Q: The target is the flagellar secretion chaperone FliS from Bacillaceae: MEFLTEEAVYKKTPQQLTALLYEGLINSLEEAIASTKKGDYIHANKRLQKANDILRRLGVGLKYDAGIIAHQLDALYNYMAERLIDANVKKDVAMMEEVLTIAKDIANAWNEALKKQPTTNVAAKKAAAYEQFIMTE

The starting design is a 69-residue minibinder: MSPLEREARRIIERFLNGEISEEEFEREADDFIEAAIKEAKKNGNKDAIRALVEFIIGLIIYLALYYYN

This is the structural model for those sequences.
């Protein structure tokens, strides 16, 4: 019973996992901005590295689930990652805030889309396959 | 509305209205994204960034309404 209960709690659709990754991205960017403003560049760099790891994971997930928009979303994620690398080198808060605004806008659109999506067996099947794929790393 | 934002809307609307196929849309979207990213990499080109975001939001809305409804 505990294994089934724990598995059910941790099982998420690819869309729900994407929403969690957006939340982590936003939090990491907010921490990086605050740290950069305080001159804590070591902590800011750590947060920006985490943000770029999340963007990479978002891009990997697209290859299997995003359909016709996978290429366009991947291009946006790569742009955001490159922008954050440049922002970190320059300690440029405005560039970080630019990426944060993008992340918030797409996360809001994604979360609004999830509210309109009913639960389906297709989503459960995709979540199981996606979860198994990311576990082999 | 900037020229890039107007182009983003035009591409999304033509796709959603069935005026262009998925294959034609993919080509137009790739060309648009490449151009918009090139412009966004120029410092201070916030119009290009807004256009990119509007385009992606339109695609996310399409997925929600078309594939998961």
């Amino acid at each position: 019973m505990e294994f089934l209960t724990e598995e059910a709690v941790y099982k998420k659709t690819p869309q729900q996992l994407t929403a969690l990754l957006y939340e982590g991205l936003i939090n990491s960017l907010e921490e990086a901005i605050a740290s950069t403003k305080k001159g804590d560049y070591i902590h800011a760099n750590k947060r920006l590295q985490k943000a770029n790891d999340i963007l990479r994971r978002l891009g990997v997930g697209l290859k299997y689930d995003a359909g016709i928009i996978a290429h366009q979303l991947d291009a946006l994620y790569n742009y955001m990652a490159e922008r954050l690398i440049d922002a970190n080198v320059k300690k440029d808060v405005a560039m970080m805030e630019e990426v944060l605004t993008i992340a918030k806008d797409i996360a809001n659109a994604w979360n609004e889309a999830l509210k309109k999506q009913p639960t389906t067996n297709v989503a459960a099947k995709k979540a199981a396959a996606y979860e198994q794929f990311i576990m082999t790393e | 509305m900037s020229p890039l934002e107007r182009e983003a809307r035009r591409i999304i609307e033509r796709f959603l209205n069935g005026e262009i196929s998925e294959e034609e849309f993919e080509r137009e979207a790739d060309d648009f994204i490449e151009a918009a990213i090139k412009e966004a990499k120029k410092n201070g080109n916030k119009d290009a960034i807004r256009a990119l975001v509007e385009f992606i939001i339109g695609l996310i809305i399409y997925l929600a309404l078309y594939y998961y409804n």

Where do they meet?

A: The binder's second helix lies along target I68, Q72 and Y79, and its third along target L76, I102, A109 and W110. However plausible, all structures and binding effects here are computed, not measured.

Q: Binder I33, in the second helix, rests against target Q72. Does I33→A leave binding better or worse?

A: Better, by prediction, so it becomes the baseline, the design that subsequent substitutions build on. A33 still touches Q72, and binder F25 and I49 gain target I68 and L76, though other contacts lapse. Less bulk may let the helix settle differently.

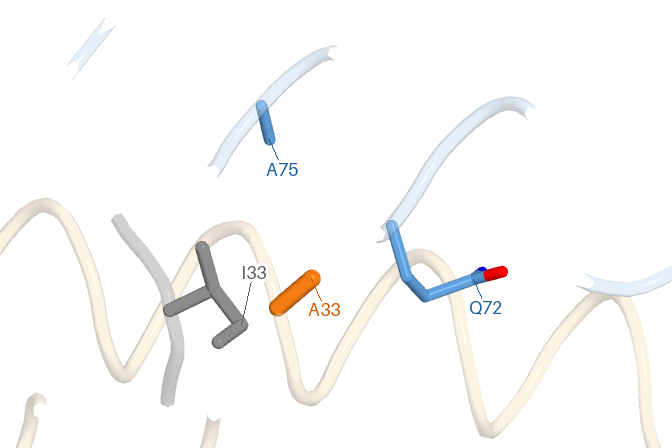
I33→A beside target Q72 and A75, with the old side chain gray, the new orange and target residues blue. Each close-up shows one of several predicted models, with close polar atoms joined by dashes; the text follows the consensus of the predictions, so the two can differ.

Q: Binder A29 touches target Q72, and V53, in the third helix, touches target L76 and I102. How does A29→F + V53→P affect recognition?

A: Predicted recognition suffers greatly, with no reliable binding arrangement. Proline may disrupt the helix, or phenylalanine may crowd Q72.

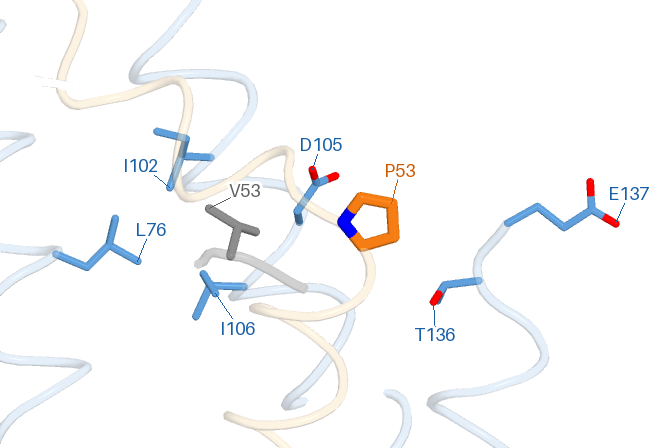
V53→P overlaid on the earlier pose, near target L76 and I102.

Q: Binder E22 meets target I68, and L65 meets target K116 and K125. True or false: E22→M + L65→V would outperform the baseline.

A: False; they are expected to tie. M22 keeps I68 and the shorter V65 keeps only K125, suggesting that the K116 contact adds little.

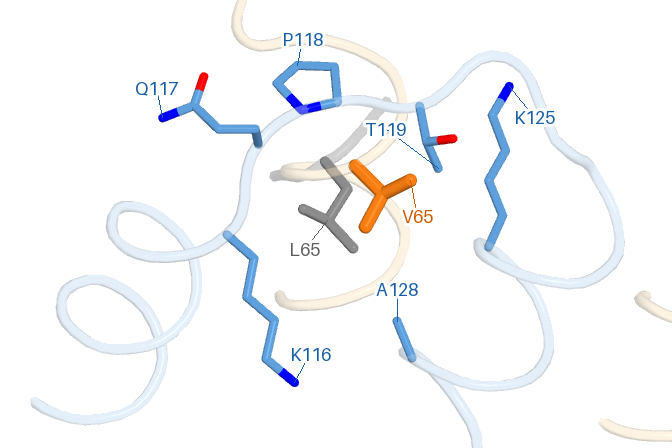
L65→V near target K116 and K125.

Q: Binder R9, in the first helix, touches target F133, while Y68 hydrogen-bonds to target Q15. Would R9→Y + Y68→N be preferred?

A: No; neither design is predicted to bind better. Y9 meets target I134 instead and N68 has no stable partner, so that hydrogen bond seems dispensable.

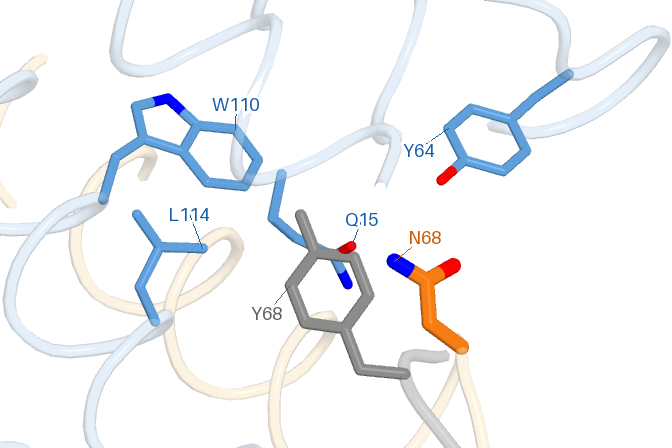
Y68→N near target Q15 and W110.

Q: Tell me whether R9→E, reversing the charge beside target F133, makes binding better or worse.

A: Neither; modelled binding looks about equal. E9 makes no lasting contact, which suggests the arginine contributes little.

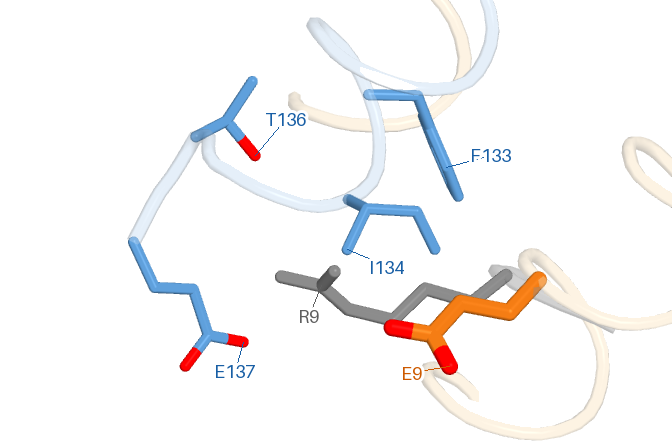
R9→E near target F133 and E137.

Q: Binder L16 leans on target Y130, and V53 on target L76 and I102. What does L16→W + V53→F do to recognition?

A: It suffers badly in the prediction, and no convincing complex emerges. Either ring could be too large for its site.

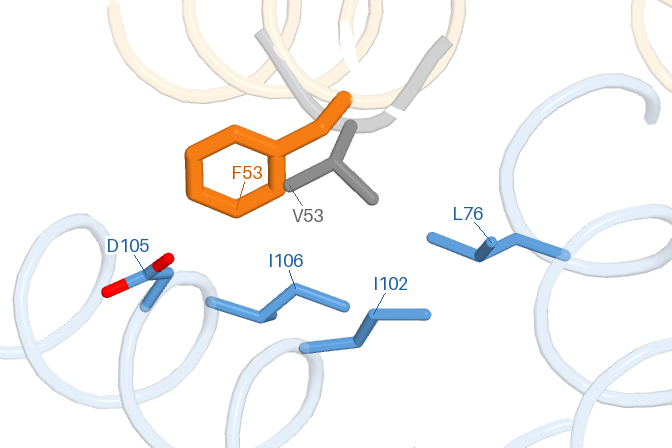
V53→F near target L76, I102 and I106.

Q: Binder E26 grazes target I68 and Q72, and L16 touches target Y130. True or false: L16→F + E26→L would beat the baseline.

A: False; the prediction is a tie. F16 spreads across target K126, A129 and Y130, and L26 rests on I68. The contacts don't explain why the extra packing brings no gain.

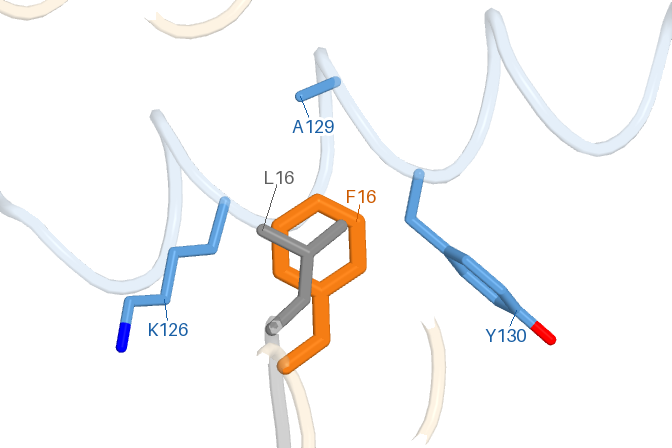
L16→F beside target K126, A129 and Y130.

Q: Binder V53 sits against target L76 and I102, and I57, a turn along, against target D105 and A109. Would V53→W + I57→H be preferred?

A: No, the baseline is predicted to bind far better. The variant cannot be placed with confidence. This helix face probably needs compact, nonpolar side chains, though neither substitution is tested alone.

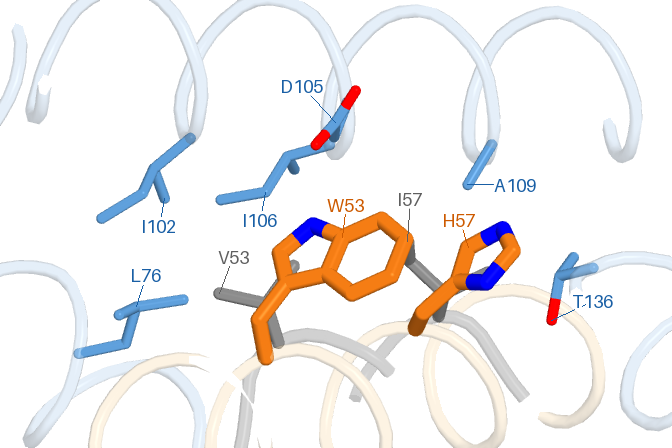
V53→W + I57→H near target L76, I102, D105 and A109.

Q: Binder K41 lies against target Y79 and forms a salt bridge with target E82. Is binding better or worse with K41→R?

A: Neither, as computed. R41 loses the Y79 contact but keeps the bridge, so either positive side chain seems to serve.

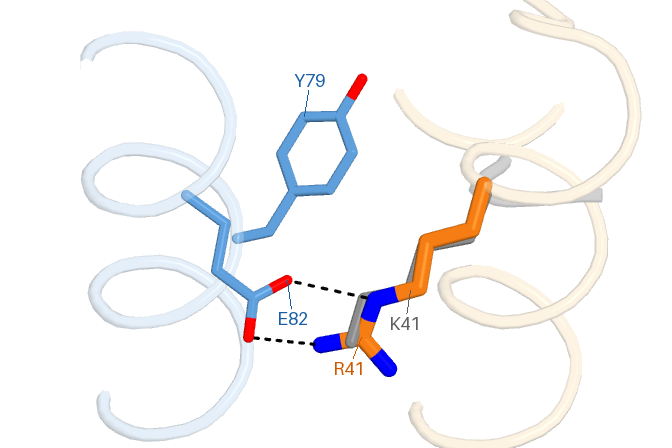
K41→R beside target Y79 and E82.

Q: Binder D30 hydrogen-bonds to target H71 and Q72, and L65 touches target K116 and K125. I wonder how D30→N + L65→E affects recognition.

A: Predicted recognition improves, and both substitutions join the baseline. N30 rests against H71 and still bonds to Q72, while E65 holds no steady contact. A neutral amide may suit that patch, or glutamate may favor the lysine-rich surroundings; the trial cannot separate them.

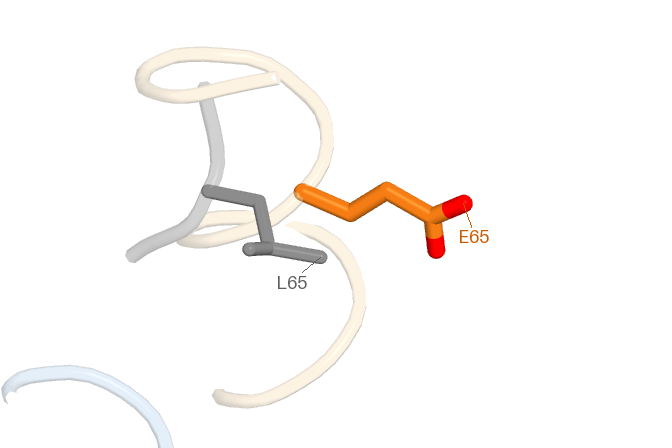
L65→E, with the old binder overlaid on the new pose and no target residue close enough to draw.

Q: Binder F25 covers target I68, and I49 contacts target L76 and Y79. True or false: F25→M + I49→F would outperform the baseline.

A: False; it is expected to do far worse, with no dependable pose. Phenylalanine may overcrowd the start of the third helix, or the ring at 25 may be missed.

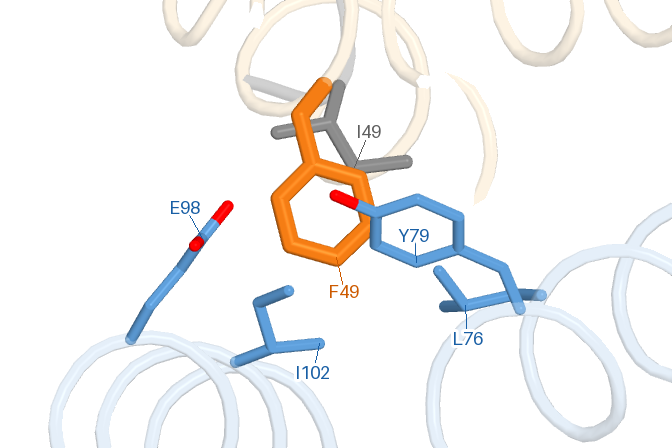
I49→F overlaid on the earlier pose, near target L76 and Y79.

Q: Binder A33 only brushes target Q72, as E34 does target H71. Would A33→T + E34→D be preferred?

A: Yes, it is predicted to bind better, and both carry forward. T33 nestles against H71 and Q72, and D34 hydrogen-bonds to H71. Threonine may fill a small gap while the shorter acid positions its carboxylate better, but either could account for the gain.

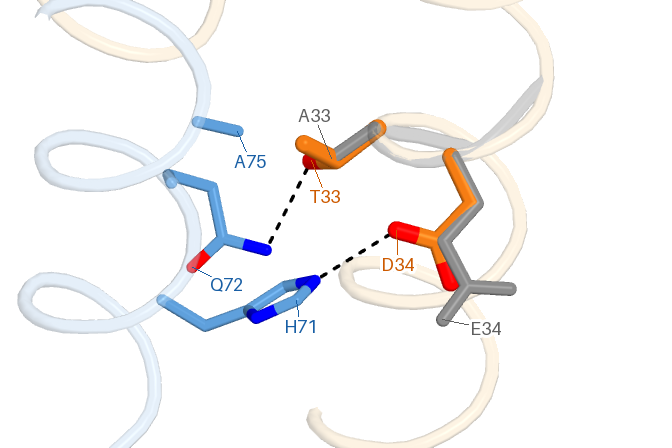
A33→T + E34→D near target H71 and Q72, with the old binder overlaid on the new pose.

Q: Binder E22 now has no regular partner, and I49 touches target L76 and Y79. Does E22→R + I49→L leave binding better or worse?

A: Neither; predicted binding is about level. R22 reaches target E137, while L49 keeps Y79 and trades L76 for target E98 and I102, perhaps an even exchange.

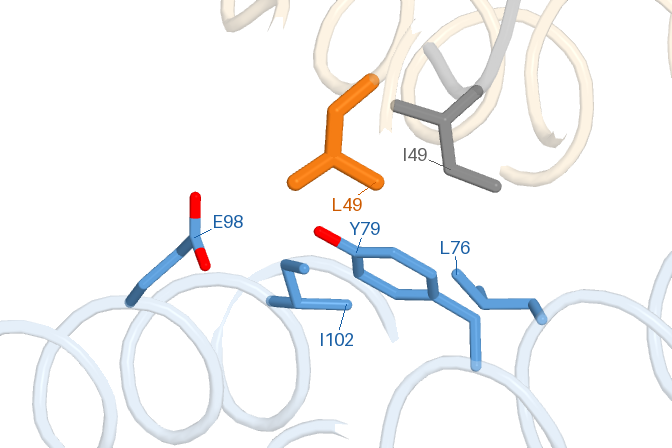
I49→L among target L76, Y79, E98 and I102.

Q: Binder Y68 now lies against target D65 and W110, with E22 still free. What is the effect of E22→R + Y68→L on recognition?

A: It looks essentially the same in the model. The binder shifts, R22 meets target I68 and L68 meets target Q15, while binder Y67 loses I68. The binder's tail seems adaptable.

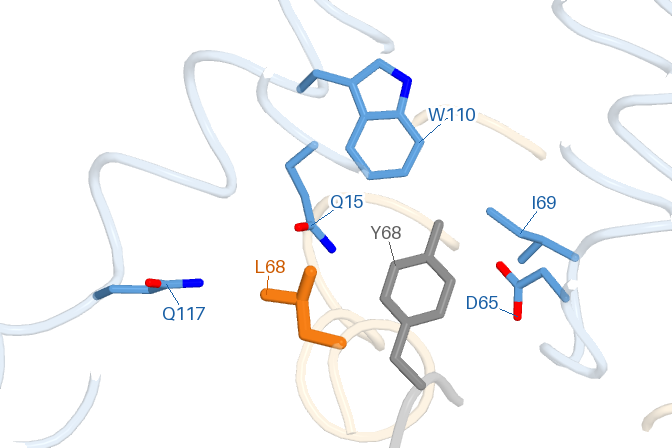
Y68→L near target Q15, D65 and W110.

Q: Binder K41 pairs with target E82, and I49 touches target L76 and Y79. True or false: K41→R + I49→L would outperform the baseline.

A: False; a tie is predicted. R41 keeps the salt bridge, both new residues touch Y79, and L49 again reaches target E98 and I102. Conserving charge and nonpolar bulk probably conserves the fit.

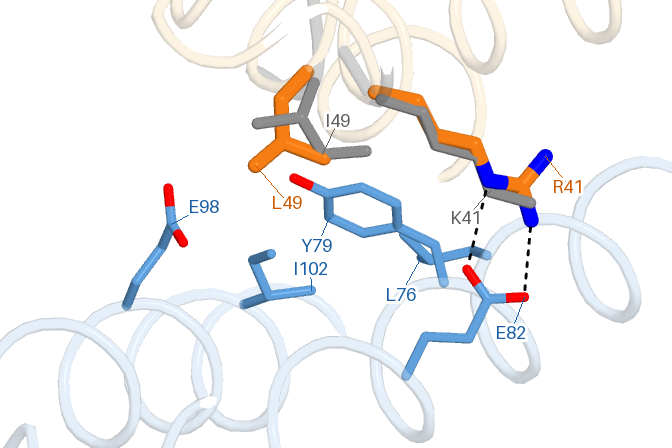
K41→R + I49→L near target Y79, E82 and I102.

Q: Binder T33 sits against target H71 and Q72. Would T33→Y be preferred?

A: No, the baseline's predicted binding is far better, and the variant finds no credible pose. Since alanine also beats isoleucine here, room for a side chain is probably limited.

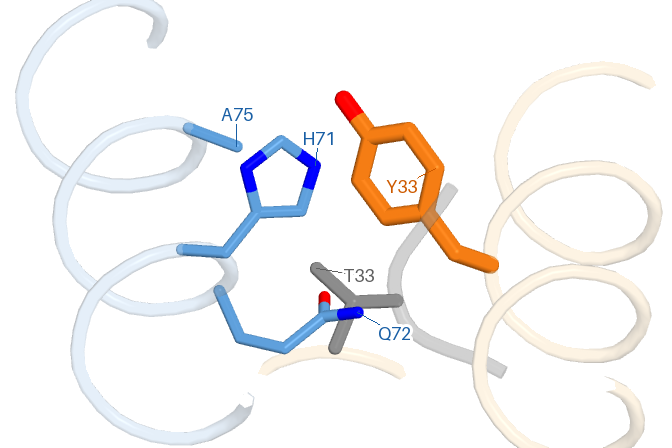
T33→Y beside target H71, Q72 and A75.

Q: Binder N43 has no consistent contact, and Y62 touches target Q132 and F133. Tell me whether N43→R + Y62→F binds better or worse.

A: Neither; computed binding is about equal. R43 stays unengaged, F62 adds target T136, and binder R9 hydrogen-bonds to the backbone of F133. The tyrosine hydroxyl appears unnecessary.

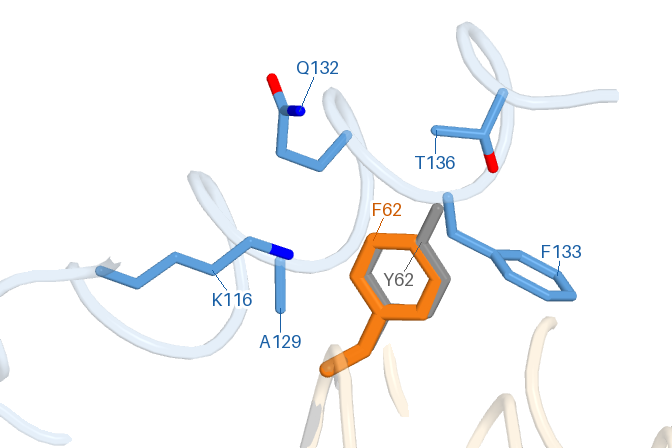
Y62→F near target Q132, F133 and T136.

Q: Which design comes out best overall?

A: The one carrying D30→N + I33→T + E34→D + L65→E, predicted to bind far better than the start, with a confidently modelled interface: MSPLEREARRIIERFLNGEISEEEFEREANDFTDAAIKEAKKNGNKDAIRALVEFIIGLIIYLAEYYYN

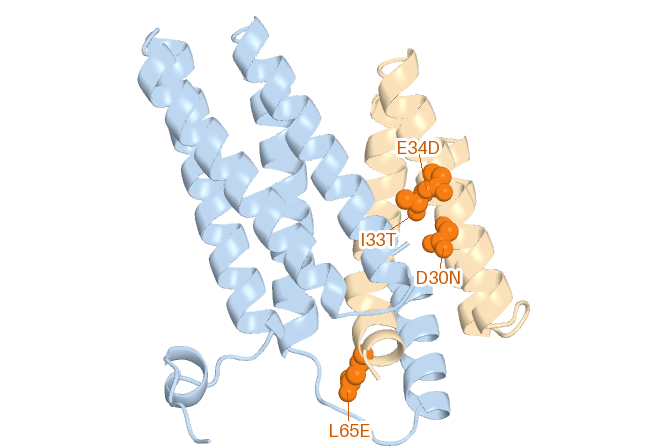
The final complex, with the target pale blue, the binder pale orange and side chains that differ from the start as orange spheres.

Q: What does this target want from a binder?

A: The predictions favor compact polar residues facing target H71 and Q72: binder N30, T33 and D34. N30 arrives together with E65, so their shares are unknown. They also favor an aliphatic third-helix face, with binder I49, V53, I56, I57 and I60 along target L76, I102, I106, A109 and W110. Leucine also serves at 49, and lysine or arginine at 41 pairs with target E82. Binder positions 9, 22 and 68 look tolerant.

The clearest thing to avoid is bulk at binder position 33. Proline or aromatic rings at 53, and phenylalanine at 49, also look risky, although each appears only alongside another substitution.